# Nanobody swaps against a phage head-tail adaptor

This site on the phage head-tail adaptor of Paucilactobacillus oligofermentans posed a problem of charge. Glutamates and aspartates crowded a short helix and the neighbouring strands, mixed with basic residues and a few hydrophobic ones. Covering such a surface displaces water from charged groups, which then need other partners.

All structures and binding outcomes here were estimated by computation, and none was measured.

Target sequence: MVAKIYKPHELNKVAQLGTTDFKRNEFTGVNLSTFVPQFTKIHYTSIKRTIEQKVGILGTELEHTIMIVVRHNPEFEEMEKVKVANGTEYDIVDVSADDSDNYITYDIITMRKSEKVEGA

Starting nanobody: EVQLVESGGGLVQPGGSLRLSCAASGYTDSINTMGWYRQAPGKGREFVAAITRRGRTKYADSVKGRFTISRDNSKNTVYLQMNSLRAEDTAVYYCAAKLRYRPDYLYWGQGTQVTVSS

A model of the two together, with the target as the first chain:
């Protein structure tokens, strides 16, 4: 219940947020997705679910997702992917925007590691 | 699975209008983005317009101001109002959907022919 306030230095990791575009491979006929960054230097930190929260998502599409915290940006609700510094891509499942009157507001991004393979 | 069924294509004179519809069925609660692509003879399939579940739209530069995409979430249907049609708009128009959890994949309809002939 109690909201945690994150100080700027606690968001010490950097990621890109963006969307996907598609280009058809003429040889296979398969549409290939390409990550298109919209925001290139988004600072974040990871957060862990409580045991109660983990139990609540068992058997759902959220079971294998992780959460990160970023400074609030209303445009993040339209983002589709997060790419972290080592090149790992995550599919955004949900963005929980905080619209409160707080001095510092945050979004919680729930995401799952991308299965980036051709021929789906 | 998601299935997409297009309708509304046809033959129209330059300057005319058509309205395309695409109805989605199956795992429709998972659909995040719906849109339209088109493929002219001898060319690759190109993006036309898209609309998110929350109503944010995106258009290719070649159609901006002439085409309007809209969405009825209660019917899981997307529409493309095409005005001021030109010969270069002649193509097969494909409905496309991206699912919430799978942004690297597009689901396609079978396509509907739009022909703009002077």

Numbering runs sequentially along each chain, not by an antibody scheme. Every swap was in the nanobody and was made on the best design so far.

## Thr33Ser and Arg54Lys

With Thr33Ser and Arg54Lys, the predicted interface was about equal to that of the starting design. In CDR1, Thr33 had only grazed target Glu80, and serine made no steady contact. In CDR2, lysine kept arginine's salt bridge to target Glu77 and added contacts with Glu78, so either positive side chain seemed to serve. Neither swap was kept.

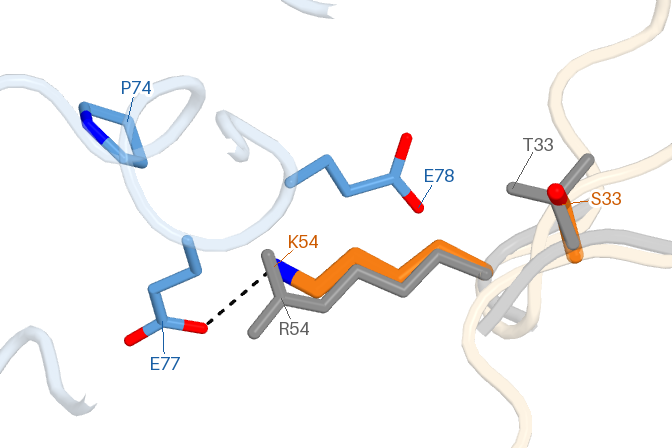
Arg54Lys and Thr33Ser near target Pro74, Glu77 and Glu78, with the old binder laid onto the new pose (old side chains gray, new orange, target blue). Dashes in these pictures mark polar contacts in a single prediction; the description keeps to bonds found in a majority of the models.

## Lys98Gln and Leu106Tyr

Lys98Gln with Leu106Tyr was predicted to reduce affinity sharply relative to the starting design. These CDR3 residues had both rested on target Phe22, and Lys98 had also bonded to target Thr20 and Glu80. The mutant had no reliable pose, though losing the charge opposite Glu80 was a plausible cause. It was dropped.

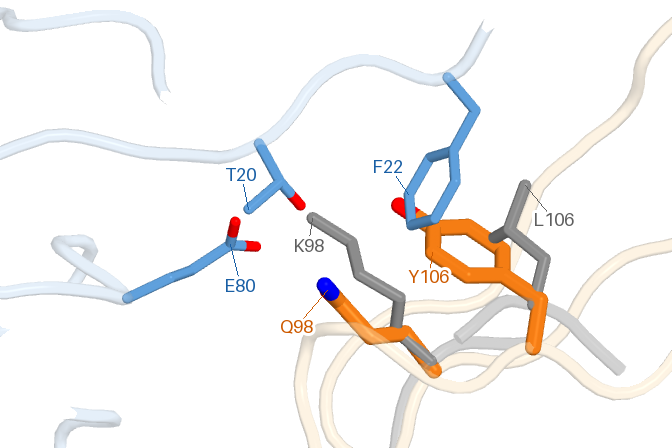
Lys98Gln and Leu106Tyr laid onto the earlier pose, near target Thr20, Phe22 and Glu80.

## Thr52Lys, Asp104Glu and Leu106Gln

The mutant with Thr52Lys, Asp104Glu and Leu106Gln was modelled as binding far less tightly than the starting design. Thr52 in CDR2 had hydrogen-bonded to target Glu78, while Asp104 in CDR3 had paired with target Ser33 and Lys81. Glutamine also put a polar group where leucine had met target Phe22. With no trustworthy pose, no single swap could be blamed, and all were discarded.

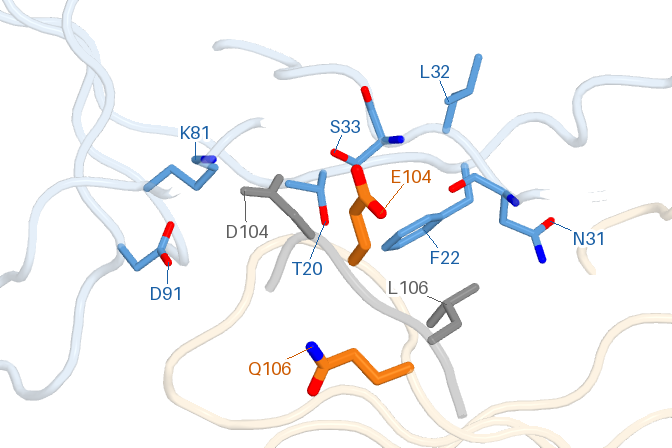
Asp104Glu and Leu106Gln laid onto the earlier pose, near target Phe22, Ser33 and Lys81.

## Tyr101Arg and Asp104Phe

With Tyr101Arg and Asp104Phe included, the binder was expected to fall far below the starting design. Tyr101 in CDR3 had lain against target Glu61 and Val93. Phenylalanine could supply neither of Asp104's polar bonds, which may have mattered, but the pose was too uncertain to tell. The starting design stayed.

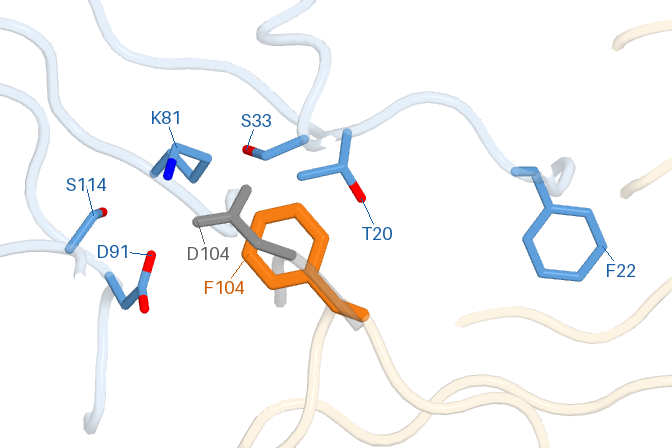
Asp104Phe near target Ser33, Lys81 and Asp91.

## Thr33Ser

For Thr33Ser alone, the predicted interface was about as good as the starting one. Removing the methyl group cost only a glancing touch on target Glu80, suggesting that it contributed little. The swap was not kept.

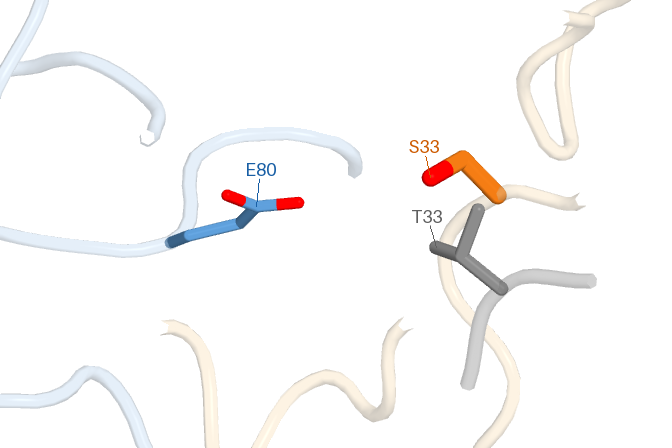
Thr33Ser near target Glu80.

## Asn32Met

Asn32Met was predicted to enhance affinity over the starting design. Asparagine in this CDR1 position had made no steady contact, whereas methionine lay against target Glu78, perhaps using the nonpolar stem of the glutamate. Binder Arg100 also gained contacts with target Val93 and the Glu77 backbone, while binder Arg54 lost its salt bridge to Glu77. This became the best design so far.

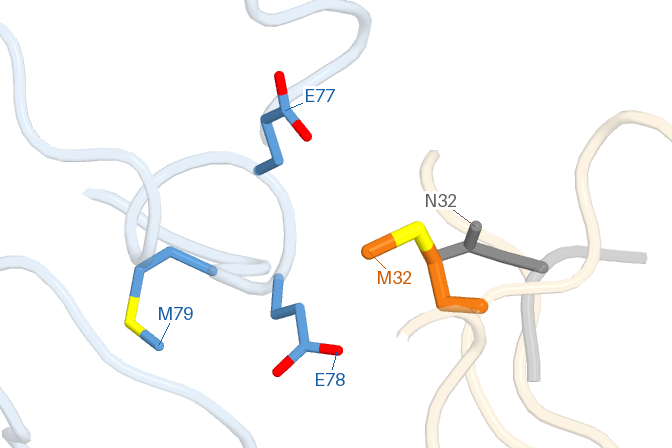
Asn32Met near target Glu77, Glu78 and Met79.

## Asp104Glu and Tyr105Gln

The Asp104Glu, Tyr105Gln mutant was computed to bind far less tightly than the best design so far. Glutamate kept the salt bridge to target Lys81 but lost the hydrogen bond to target Ser33, and it approached target Glu89 as well as Asp91. The longer acid probably met more repulsion. CDR3 position 105 had little contact before or after, and binder Lys98 lost its bond to target Thr20. Both swaps were dropped.

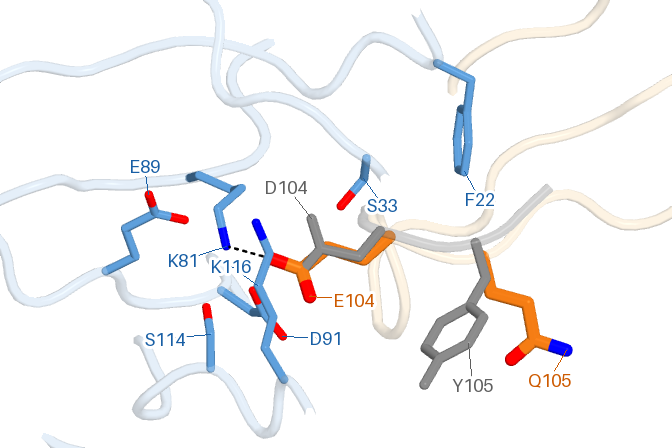
Asp104Glu and Tyr105Gln near target Phe22, Ser33, Lys81, Glu89 and Asp91.

## Met32Asn, Thr33Ser and Tyr105Phe

Carrying Met32Asn, Thr33Ser and Tyr105Phe, the binder was expected to underperform the best design so far. Asn32 hydrogen-bonded to target Glu80, but the packing on Glu78 vanished, along with the contacts binder Arg100 had gained. The other two positions remained peripheral, so losing methionine was the likeliest explanation. Nothing was carried forward.

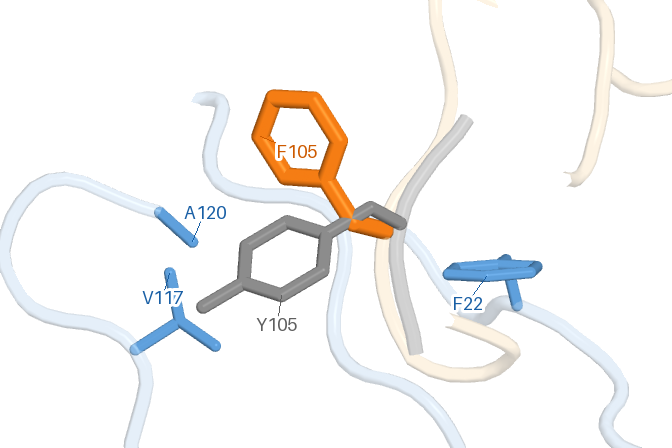
Tyr105Phe near target Phe22, Val117 and Ala120.

## Arg54Ser, Asp104Thr and Leu106Met

With Arg54Ser, Asp104Thr and Leu106Met, the predicted interface was far worse than that of the best design so far. Arg54 had touched target Pro74 and Glu78, Asp104 had paired with Lys81, and Leu106 had met Phe22. Removing two complementary charges may have been costly, but no dependable pose emerged. The mutant was set aside.

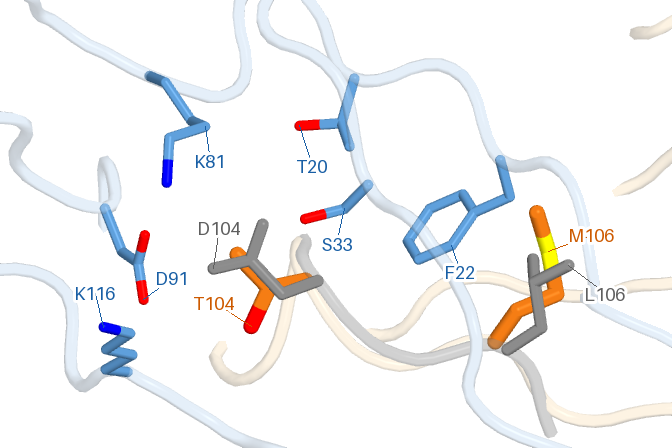
Asp104Thr and Leu106Met near target Phe22, Ser33 and Lys81.

## Met32Gly, Thr52Val and Arg56Ser

Met32Gly, Thr52Val and Arg56Ser together were predicted to reduce affinity greatly against the best design so far. All three weakened the hold on target Glu78: glycine lost the packing, valine packed but could not hydrogen-bond, and serine lost arginine's faint touch from CDR2. Binder Arg100 also lost contacts. The losses probably added up, and the swaps were dropped.

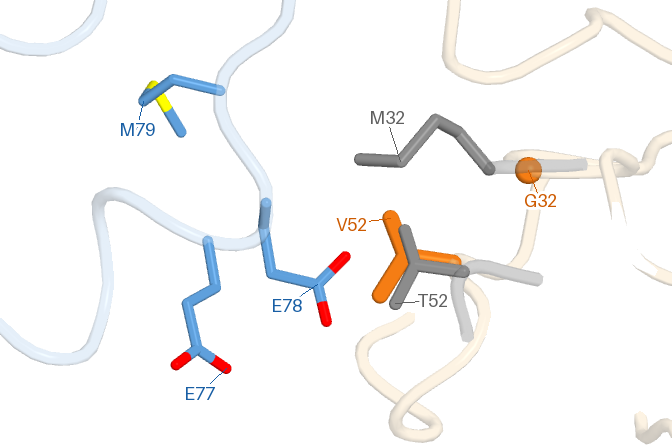
Thr52Val and Met32Gly near target Glu77, Glu78 and Met79.

## Met32Arg, Thr52Asn and Tyr101Gly

The mutant with Met32Arg, Thr52Asn and Tyr101Gly was modelled as binding more tightly than the best design so far. Arg32 still packed on target Glu78 and added hydrogen bonds to the backbone of Glu77 and Met79. Asn52 only brushed Glu78, and binder Arg54 and Arg100 lost hydrogen bonds.

Gly101 traded tyrosine's packing on target Val93 for a backbone-to-backbone hydrogen bond with Ile92. Its flexibility may have let the loop approach that strand, though no swap was isolated. All three were carried forward.

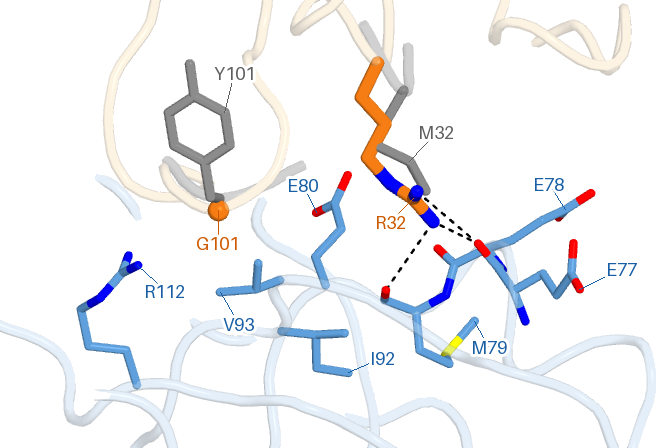
Met32Arg and Tyr101Gly near target Glu77, Glu78, Met79, Ile92 and Val93.

## Arg56Ala, Pro103Met and Tyr105Asp

With Arg56Ala, Pro103Met and Tyr105Asp, the binder was expected to trail the best design so far by a wide margin. Arg56 had by then formed salt bridges with target Glu75 and Glu78, and alanine lost both. In CDR3, Met103 lacked proline's packing on target Asp91, while Asp105 brought more negative charge to an acidic site. Any of these could have contributed. The pose shifted, and the mutant was dropped.

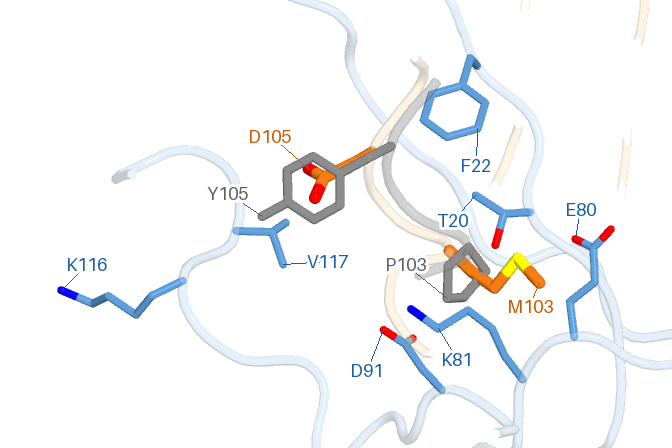
Pro103Met and Tyr105Asp near target Phe22, Glu80, Lys81 and Asp91.

## Pro103Ser

For Pro103Ser, the predicted interface was worse than that of the best design so far. Serine added hydrogen bonds to target Thr20 and Asp91 but lost the ring's packing on Glu80, Lys81 and Asp91. Binder Lys98 also lost its bond to Thr20. Proline's shape and rigidity seemed worth more than the new polar contacts, so it stayed.

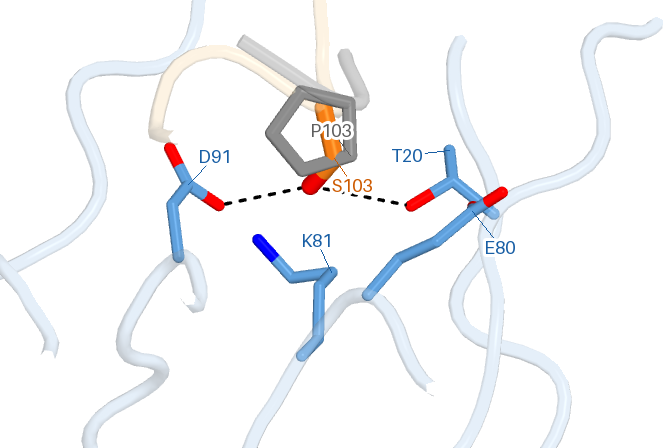
Pro103Ser near target Thr20, Glu80, Lys81 and Asp91.

## Thr33Lys and Pro103His

Thr33Lys with Pro103His was predicted to reduce affinity steeply compared with the best design so far. Both put larger side chains near target Glu80, where threonine had made faint contact and proline had packed. Crowding was possible, but no reliable pose was available to confirm it. Neither swap was kept.

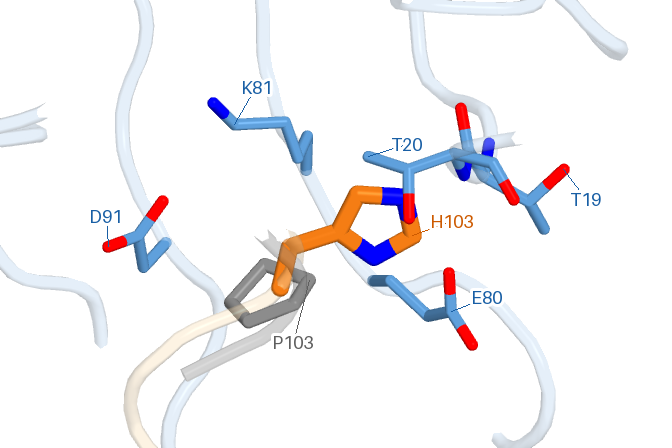
Pro103His laid onto the earlier pose, near target Thr20, Glu80, Lys81 and Asp91.

## Thr28Ile and Arg32Met

The Thr28Ile, Arg32Met mutant was computed to bind more tightly than the best design so far. Position 28 in CDR1 had no steady target contact in either form. Methionine kept the packing on target Glu78 but gave up arginine's hydrogen bonds to the target backbone. Those bonds seemed dispensable, although the contacts did not explain the gain. Both swaps were carried forward.

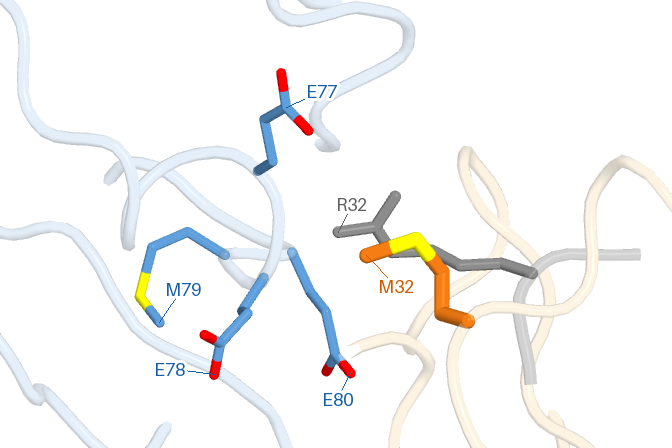
Arg32Met near target Glu77, Glu78, Met79 and Glu80.

## Arg54Ser, Lys98Val and Pro103Ser

With Arg54Ser, Lys98Val and Pro103Ser, the binder was expected to underperform the best design so far badly. Ser54 lost salt bridges to target Glu77 and Glu78. Val98 still touched target Phe22 but no longer bonded to Thr20 or Glu80, and Ser103 packed less than proline. The pose shifted, and new binder contacts on Phe22 apparently failed to compensate. The mutant was discarded.

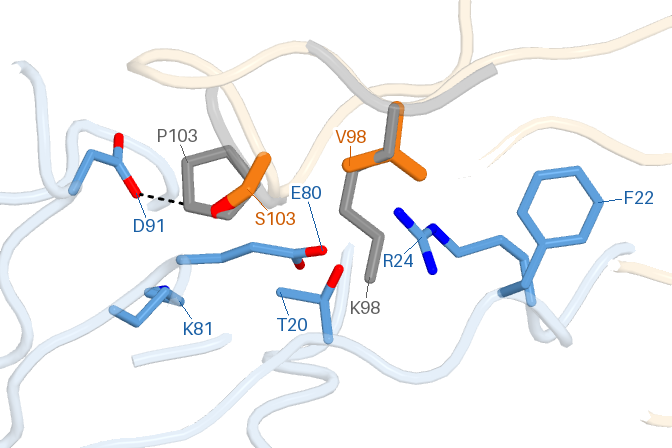
Pro103Ser and Lys98Val near target Thr20, Phe22, Glu80 and Asp91.

## Asp104Gly

For Asp104Gly, the predicted interface was far worse than that of the best design so far. Glycine lost the bonds to target Ser33 and Lys81 and the packing on Lys116, while binder Arg54 lost its salt bridge to Glu77. This single swap suggested that aspartate's contacts outweighed any repulsion from target Asp91. Aspartate stayed.

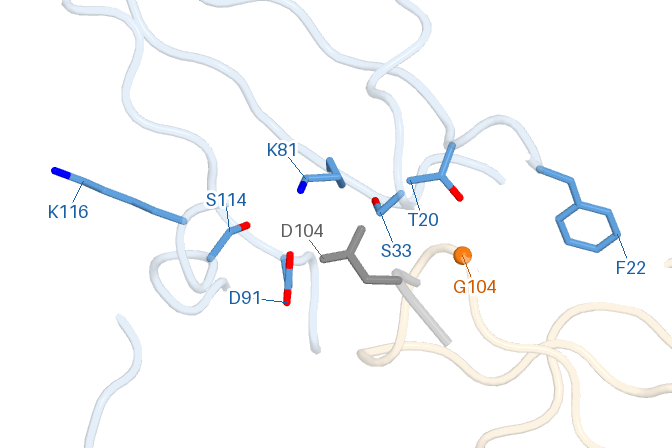
Asp104Gly near target Ser33, Lys81, Asp91 and Lys116.

## Asp104Glu and Leu106Phe

Asp104Glu with Leu106Phe was predicted to reduce affinity greatly relative to the best design so far. Glutamate again kept the salt bridge to target Lys81, missed Ser33 and approached Glu89, pointing to a poor fit for the longer acid. Phe106 packed on target Asp21 and Phe22, but binder Lys58 lost its salt bridge to Asp21. Both swaps were dropped.

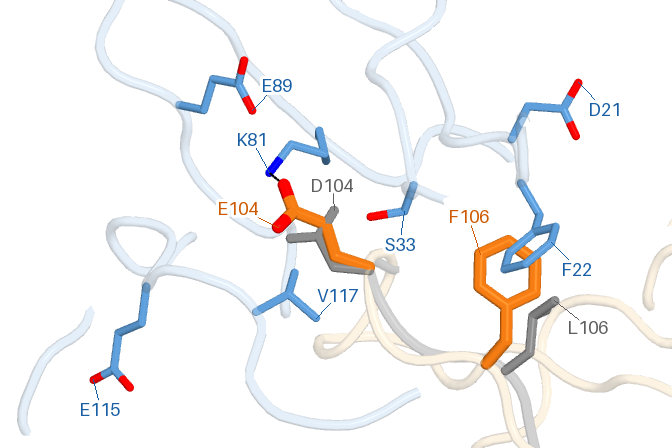
Asp104Glu and Leu106Phe near target Asp21, Phe22, Ser33, Lys81 and Glu89.

## The final design and what the target wanted

The best design overall carried Thr28Ile, Asn32Met, Thr52Asn and Tyr101Gly. It was predicted to bind far better than the start, with a confidently modelled interface.

Final nanobody: EVQLVESGGGLVQPGGSLRLSCAASGYIDSIMTMGWYRQAPGKGREFVAAINRRGRTKYADSVKGRFTISRDNSKNTVYLQMNSLRAEDTAVYYCAAKLRGRPDYLYWGQGTQVTVSS

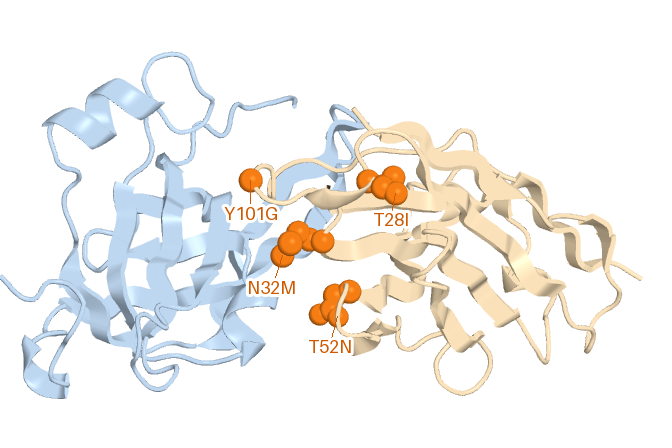
The final complex, with the target pale blue, the binder pale orange and side chains that differ from the start as orange spheres.

Along the target's acidic helix, the predictions favored positive side chains at binder positions 54 and 56, facing Glu75, Glu77 and Glu78. They also favored a long side chain at 32, such as methionine, lying against Glu78, and a small polar one at 52 able to hydrogen-bond to it.

Across the strands, the favored CDR3 had Lys98 on target Thr20 and Glu80, Gly101 bonded to the Ile92 backbone, and Leu106 on Phe22, although these were only varied alongside other swaps. The clearest preferences were for a compact proline at 103 and a short acid at 104 reaching target Ser33 and Lys81.

The predictions argued against removing the binder's paired charges, lengthening the acid at 104, or trading proline's packing for extra hydrogen bonds.